Interviewer: What is the target, and where does the binder sit?

Designer: It is a cupredoxin domain-containing protein from Thalassomonas, possibly just one domain of it. A helical minibinder of 92 residues lies against a site made mostly of loops, mixing aromatic and charged side chains. Every structure and outcome here is a computer prediction, with no laboratory measurement behind it.

Interviewer: The target sequence is: MKTITALASLGLLLLSGLASAKQVEVSIYKKKFTPQQVVIAPGDTVIWRNKEKRQYHNVWFKQFSKEEPDIFFPGETFEQRFDKEGTYPYECGPHPKMTGTVIVKAG

The starting binder is: EAAIEELFRAFQKLMQKFQQMRRRQQQRQAGAAQAKAERKFELFKRAEQRMQRRYQQQRGQRGASEEEQELRAEMQDMMKFMQKEFQKLQQQ

Predicted structure:
């Protein structure tokens, strides 16, 4: 009886562990964020990867800070975790027509 | 049309301004501003090293005039960005 109960509990724990926080990648290439819009759950992380040959970029959420963040170069990444539901538009400061959006909602 | 070596010298002079700003902020005991100036210096030092590597590779191959023009444009764009960042630090 206890052995069967323990196996069922372990199985439930293992399935619950597979639903843990995820990482979603946004590619930066030719002055575009791809995909331009991502939908994630609270606790997930978005990774921006600069795939340009030469161009530097950043990811600026003006609702988080009026201070523009540092740039990063080709081959480098920027990461941001989102814990609260909401819509988070962003842009590249040096290239303000480069825009994207992170949508965080419970799923 | 400035030679690439003149652009590297101008870039290095802008980097010296960030070092001087770091020293001034240290003397003023403005630790947050000092750390920001140091972080900007390290960022632009990394940028210079990347551009210098490309310059050395391109010189070794000869005939890469289009790549040289792209490097000039990248350096000039970076120096404009550096000037804006320096002005922000001066206002602190």
């Amino acid at each position: 009886m206890k052995t069967i109960t323990a196996l069922a509990s372990l199985g439930l724990l293992l399935l619950s562990g597979l639903a843990s926080a995820k990482q979603v990648e946004v590619s930066i290439y030719k002055k575009k964020f791809t995909p331009q819009q991502v939908v994630i759950a609270p606790g997930d992380t978005v990774i921006w990867r600069n795939k340009e040959k030469r161009q530097y970029h950043n990811v600026w959420f003006k609702q988080f800070s009026k201070e523009e963040p540092d740039i990063f170069f080709p081959g480098e990444t920027f990461e941001q975790r989102f814990d609260k539901e909401g819509t988070y538009p962003y842009e590249c400061g040096p290239h303000p027509k480069m825009t994207g959006t992170v949508i965080v909602k419970a799923g | 049309e400035a030679a690439i070596e003149e652009l590297f010298r101008a870039f290095q002079k802008l980097m010296q301004k960030f070092q001087q700003m770091r020293r001034r902020q240290q003397q003023r005991q403005a630790g947050a501003a000092q750390a920001k100036a140091e972080r900007k210096f390290e960022l632009f030092k990394r940028a210079e090293q990347r551009m210098q590597r490309r310059y050395q590779q391109q010189r070794g191959q000869r005939g890469a005039s289009e790549e040289e023009q792209e490097l000039r444009a990248e350096m000039q764009d970076m120096m404009k960005f550096m000037q804006k960042e320096f002005q922000k630090l001066q206002q602190q």

Each mutant alters the working design, the best binder so far. What about Arg46→Phe + Met78→Phe?

Designer: Arg46 touches the target's Phe73 and pairs with Glu76, while Met78 rests against its Tyr56, Ile71 and Phe73. Predicted affinity is far lower. No reliable binding arrangement emerges; the lost salt bridge or crowding by rigid rings could be responsible.

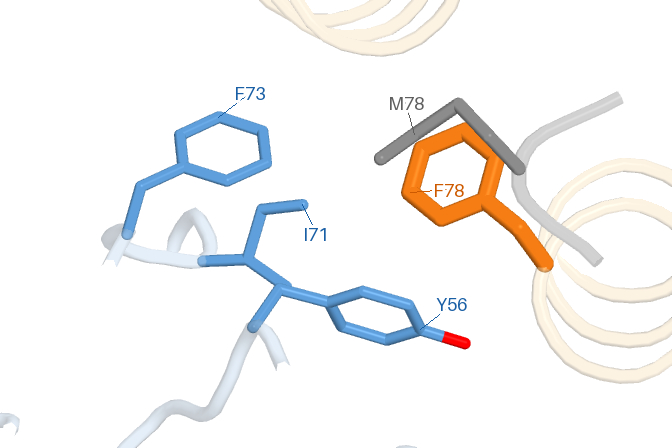
Met78→Phe near the target's Tyr56, Ile71 and Phe73, with the old side chain gray, the new one orange and target residues blue. In every panel, a dashed line is a polar contact in that particular model; the description keeps to bonds found in a majority of the models.

Interviewer: And Leu71→Phe + Phe81→Trp?

Designer: The binder's Leu71 has no stable contact, and Phe81 touches the target's Ile71. The pair is computed to be favorable and becomes the working design. Phe71 only grazes the target's Arg54, but Trp81 spreads across its Tyr56, Glu68, Ile71 and Pro94. The binder shifts, and its Lys40 trades the target's Asp70 for Glu68. The broader ring plausibly helps, though neither mutation is tested alone.

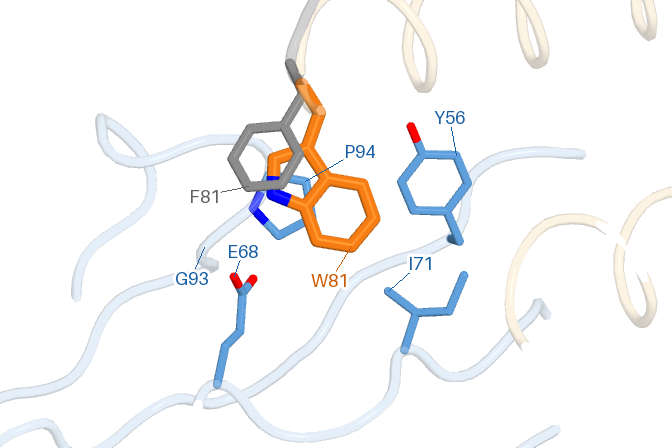
Phe81→Trp among the target's Tyr56, Glu68, Ile71, Gly93 and Pro94, with the old binder overlaid on the new pose.

Interviewer: What happens with Arg54→Leu + Gln58→Glu + Asp77→Met?

Designer: The binder's Arg54 meets the target's Phe73 and Pro74 backbone. Gln58 hydrogen-bonds to the target's Arg54, and Asp77 to its Gln55, Tyr56 and His95, also pairing with Lys31. Predicted affinity drops sharply. Glu58 gains a salt bridge, but Leu54 makes little contact, Met77 offers only packing, and the binder moves. Lost hydrogen bonds may be the cost.

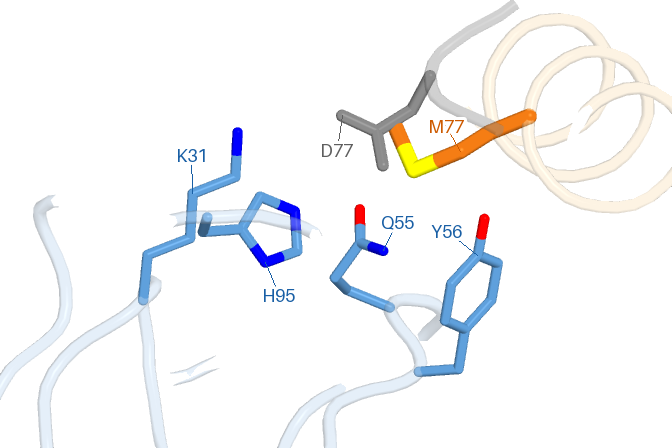
Asp77→Met beside the target's Lys31, Gln55, Tyr56 and His95.

Interviewer: Glu74→Gln alone?

Designer: Glu74 pairs with the target's Arg54 and lies against Tyr56. Predicted affinity is essentially unchanged, so the working design stays. Gln74 hydrogen-bonds to the backbone of the target's Arg54 and touches Tyr56 and Phe73, apparently compensating for the salt bridge.

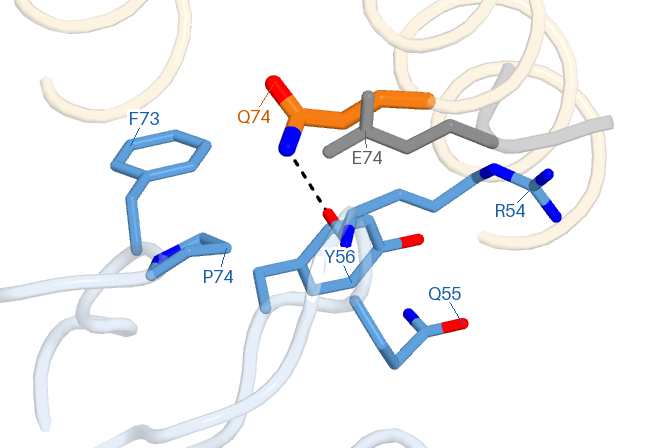
Glu74→Gln near the target's Arg54, Gln55, Tyr56, Phe73 and Pro74.

Interviewer: How does Arg39→Ala + Leu43→Ile + Arg54→Val fare?

Designer: Arg39 pairs with the target's Glu67, Leu43 lies on its Glu68 and Asp70, and the binder's Arg54 reaches Phe73 and Pro74. This mutant is computed to be unfavorable. Ala39 loses contact, Ile43 moves onto the target's Asp70, Ile71 and Phe73, and Val54 touches its Arg54. Shorter side chains may fail to hold the binder in place.

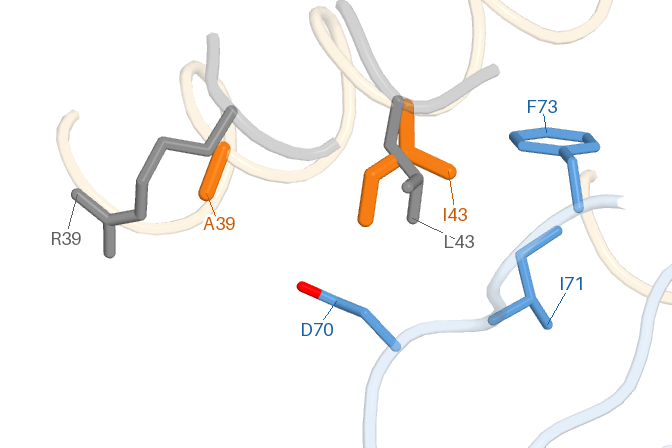
Leu43→Ile + Arg39→Ala with the target's Asp70, Ile71 and Phe73, the old binder overlaid on the new pose.

Interviewer: Take Arg54→Tyr + Glu74→Gln + Lys84→Arg.

Designer: The binder's Arg54 and Glu74 have the contacts just described, and Lys84 has no lasting partner. Predicted affinity is higher, and all three carry forward. Tyr54 covers the target's Phe73 and Pro74 and bonds to its Lys53 backbone. Gln74 bonds to the target's Gln55, and Arg84 to its Pro94 backbone. Since Gln74 alone was neutral, the gain probably involves Tyr54 or Arg84.

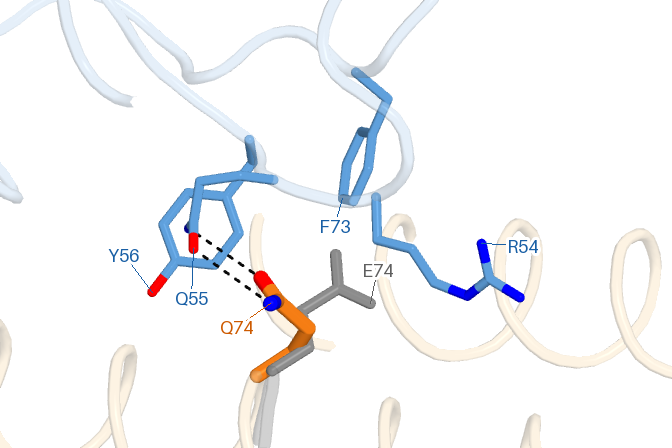
Glu74→Gln near the target's Arg54, Gln55, Tyr56 and Phe73.

Interviewer: What about Gly63→Ile?

Designer: Gly63 sits in a binder loop without steady target contact. Predicted affinity falls. Ile63 finds no partner either, and the contacts don't explain the result. Perhaps the loop needs glycine's flexibility.

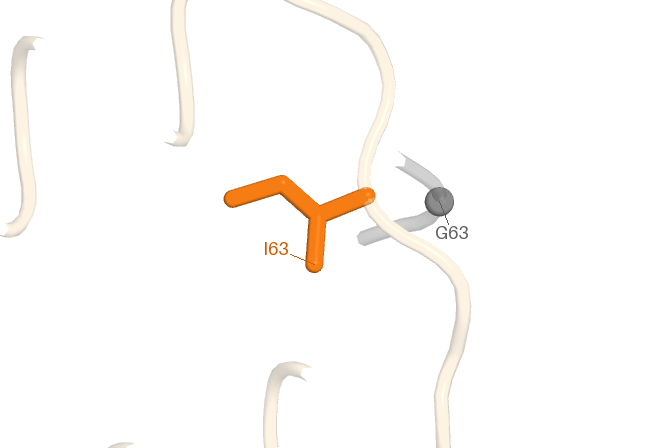
Gly63→Ile, with no target residue near enough to draw.

Interviewer: And Leu43→Arg + Arg50→Tyr?

Designer: Leu43 rests on the target's Glu68 and Asp70. Arg50 bonds to its Ile71 backbone, lies on Phe73 and pairs with Glu76. The combination is computed to be strongly unfavorable. The binder has no dependable placement, possibly because tyrosine cannot replace arginine's polar contacts, or because position 43 suits a compact side chain.

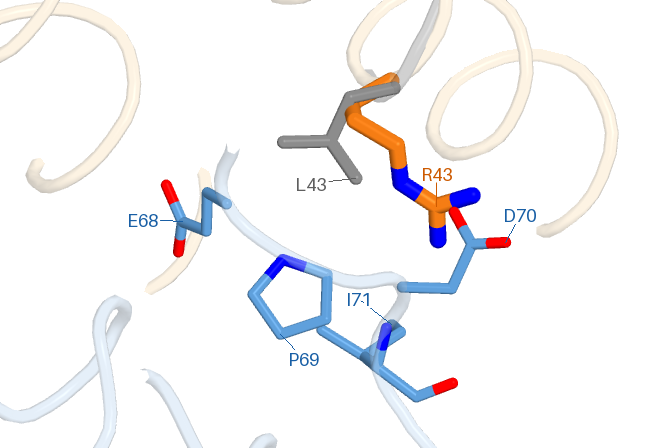
Leu43→Arg overlaid on the earlier pose, near the target's Glu68, Pro69, Asp70 and Ile71.

Interviewer: What does Gln29→Gly + Arg62→Gln do?

Designer: Both are loop positions. Gln29 has no regular partner, while Arg62 sits near the target's positive Lys53 and Arg54. Predicted affinity rises, making this the working design. Gly29 stays clear of the target, and Gln62 just brushes its Arg54. Less repulsion is a plausible reason, though Gly29 may contribute.

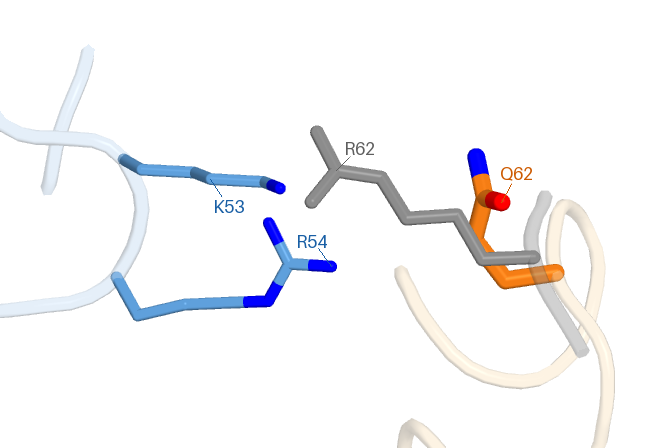
Arg62→Gln beside the target's Lys53 and Arg54.

Interviewer: Leu43→Tyr + Gln58→Ala?

Designer: Leu43 still touches the target's Glu68 and Asp70, and Gln58 skims its Arg54. Predicted affinity is much lower. Ala58 makes no stable contact, while Tyr43 meets the target's Asp70 and bonds to its Ile71 backbone. The larger ring may displace the binder, which loses the salt bridges from its Lys40 to the target's Glu68 and its Arg46 to Asp70.

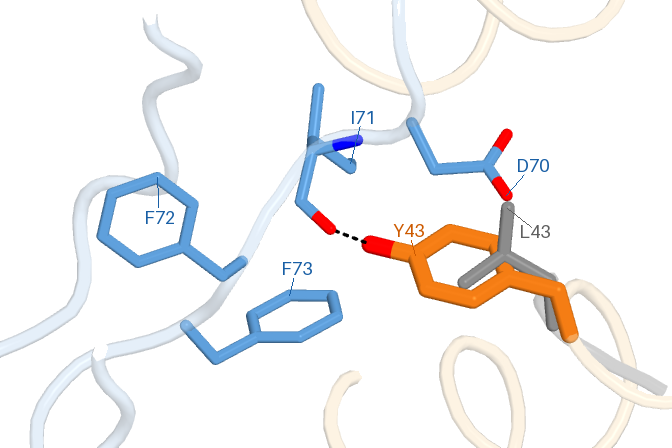
Leu43→Tyr near the target's Asp70, Ile71, Phe72 and Phe73, with the old binder overlaid on the new pose.

Interviewer: How about Arg50→Ile + Arg84→Leu?

Designer: Arg50 engages the target's Ile71, Phe73 and Glu76, and Arg84 its Pro94 backbone. The swap is computed to be unfavorable. The binder shifts, Ile50 touches the target's Arg54 and Phe73, and Leu84 loses contact. Neither hydrocarbon side chain can hydrogen-bond, which probably matters.

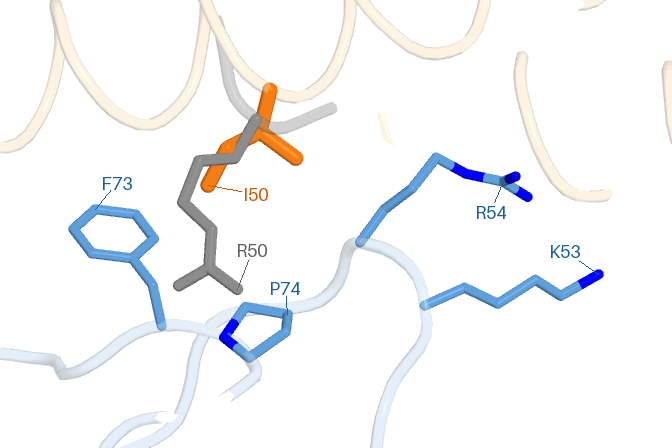
Arg50→Ile near the target's Lys53, Arg54, Phe73 and Pro74, with the old binder overlaid on the new pose.

Interviewer: And Glu67→Phe + Met78→Tyr?

Designer: The binder's Glu67 pairs with the target's Arg54, and Met78 meets its Tyr56 through packing and a backbone hydrogen bond. Predicted affinity holds about level, and the working design stays. Phe67 has no partner, while Tyr78 keeps those contacts and adds the target's Ile71. Gains and losses may cancel, but position 78 can apparently hold a ring.

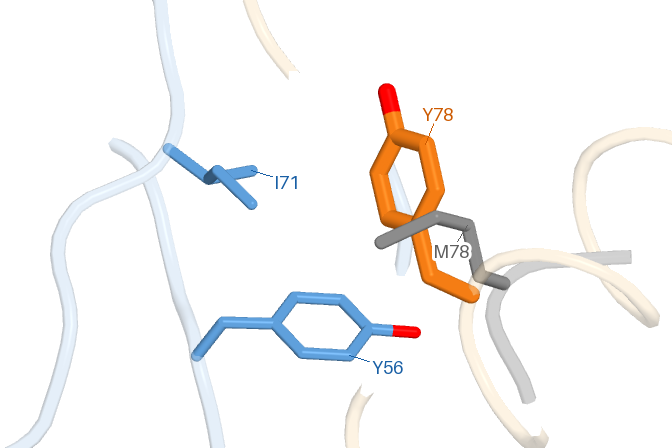
Met78→Tyr beside the target's Tyr56 and Ile71.

Interviewer: What comes of Arg46→Val + Gln74→His?

Designer: Arg46 pairs with the target's Asp70, and Gln74 bonds to its Gln55. This is computed to be highly unfavorable. His74 keeps its hydrogen bond and also touches the target's Arg54, whereas Val46 loses contact. That suggests the missing salt bridge, without isolating it.

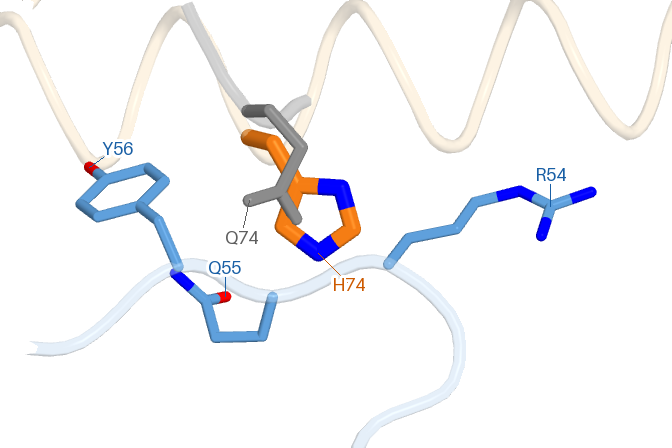
Gln74→His near the target's Arg54, Gln55 and Tyr56.

Interviewer: Consider Arg50→Gln + Tyr54→Trp + Gln62→Asn.

Designer: Arg50 holds the target's Ile71, Phe73 and Glu76; Tyr54 meets its Lys53, Phe73 and Pro74; Gln62 grazes its Arg54. Predicted affinity falls steeply. In a shifted pose, Gln50 keeps only the target's Phe73, Trp54 lies on its Arg54, and Asn62 loses touch. The vanished polar contacts likely matter.

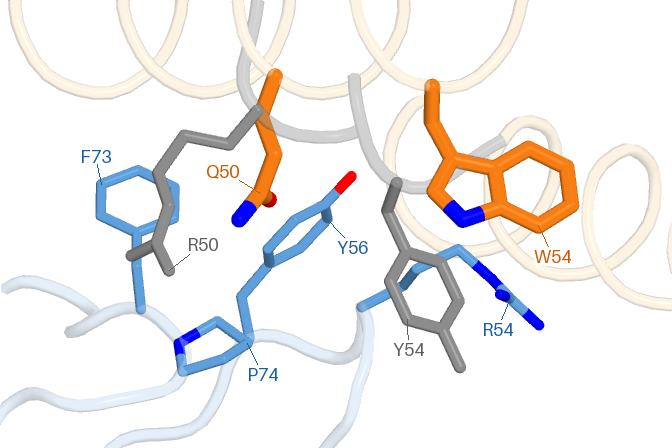
Arg50→Gln + Tyr54→Trp near the target's Arg54, Tyr56, Phe73 and Pro74, with the old binder overlaid on the new pose.

Interviewer: Arg50→Asp + Tyr54→Arg + Gln69→Glu?

Designer: Arg50 and Tyr54 start with those same partners, and Gln69 has none. Predicted affinity is far lower. Asp50 bonds to the target's Tyr56, the binder's Arg54 meets the target's Arg54, and Glu69 stays out of contact. Reversing the charge at position 50 forfeits the pairing with the target's Glu76, a probable contributor.

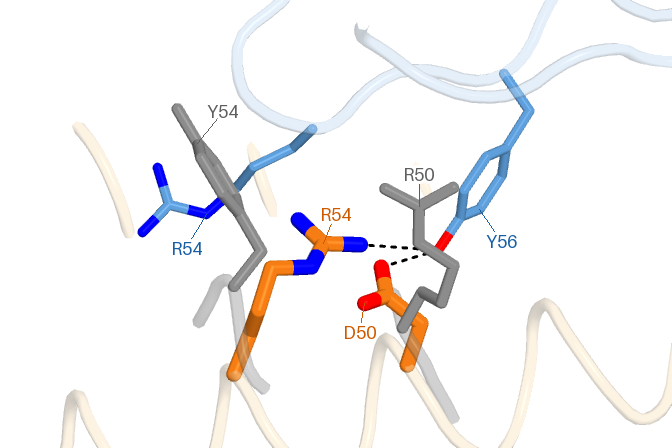
Tyr54→Arg + Arg50→Asp near the target's Arg54 and Tyr56, with the old binder overlaid on the new pose.

Interviewer: What about Asp77→Asn?

Designer: Asp77 hydrogen-bonds to the target's Gln55, Tyr56 and His95. The mutation is computed to be favorable and joins the working design. Asn77 bonds to and rests against just the target's Tyr56, while the binder's Arg39 gains the Lys66 backbone. The contacts don't clearly explain the gain; a neutral amide may be easier to bury than a charge.

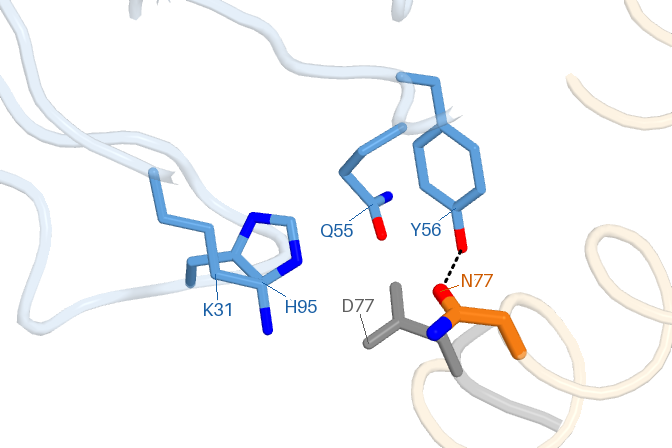
Asp77→Asn beside the target's Lys31, Gln55, Tyr56 and His95.

Interviewer: And Arg46→Lys + Tyr54→Glu?

Designer: Arg46 pairs with the target's Asp70, and Tyr54 meets its Phe73 and Pro74 backbone. The pair is computed to be very unfavorable. The binder shifts, with Lys46 pairing with the target's Glu76 and Glu54 with its Arg54. These new salt bridges seemingly cannot replace the old contacts.

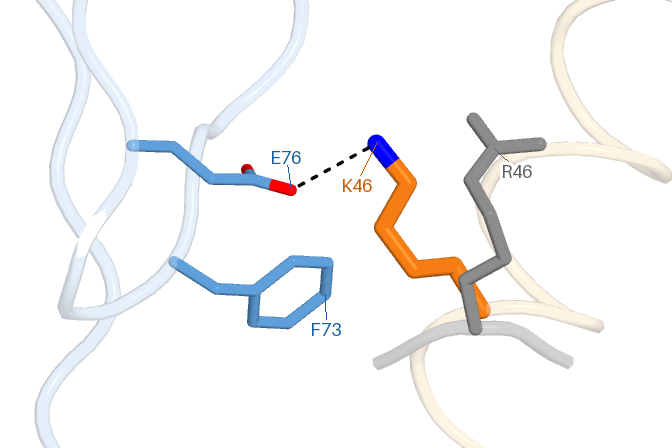
Arg46→Lys near the target's Phe73 and Glu76, with the old binder overlaid on the new pose.

Interviewer: Which design is best overall?

Designer: The Asp77→Asn mutant, which also carries Gly29, Tyr54, Gln62, Phe71, Gln74, Trp81 and Arg84. Its interface is confidently modelled, and its predicted affinity is far higher than the starting binder's.

Its sequence is: EAAIEELFRAFQKLMQKFQQMRRRQQQRGAGAAQAKAERKFELFKRAEQRMQRYYQQQRGQQGASEEEQEFRAQMQNMMKWMQREFQKLQQQ

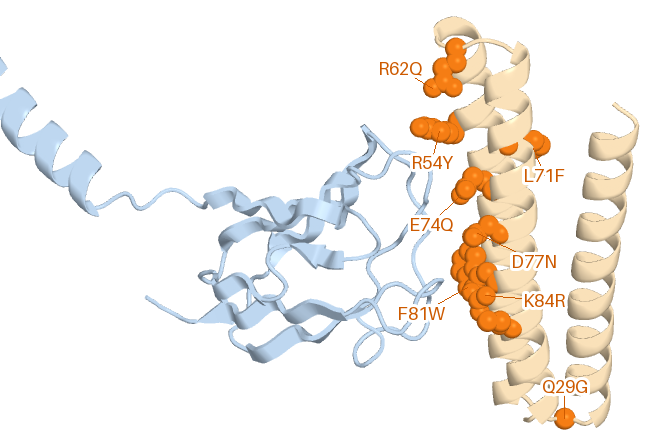
The final complex, with the target pale blue, the binder pale orange and side chains that differ from the start as orange spheres.

Interviewer: So what does this target want from a binder?

Designer: The predictions favor nonpolar packing flanked by specific polar contacts. The binder's Trp81 covers the target's Tyr56, Ile71 and Pro94, while Met51, Met78 and a neutral Asn77 gather around that tyrosine. The binder's Tyr54 lies on the target's Phe73, and Arg84 reaches its Pro94 backbone.

Along the target's acidic stretch, they favor Arg46 facing Asp70, Arg50 facing Glu76 and the Ile71 backbone, and Lys40 with Leu43 facing Glu68. Every mutant replacing the binder's Leu43, Arg46 or Arg50 has lower predicted affinity, although each includes other mutations.

They argue against replacing the binder's Gly63 with a bulky residue, probably against positive charge at position 62, and against gaining a salt bridge at the expense of the contacts that hold the binder in place.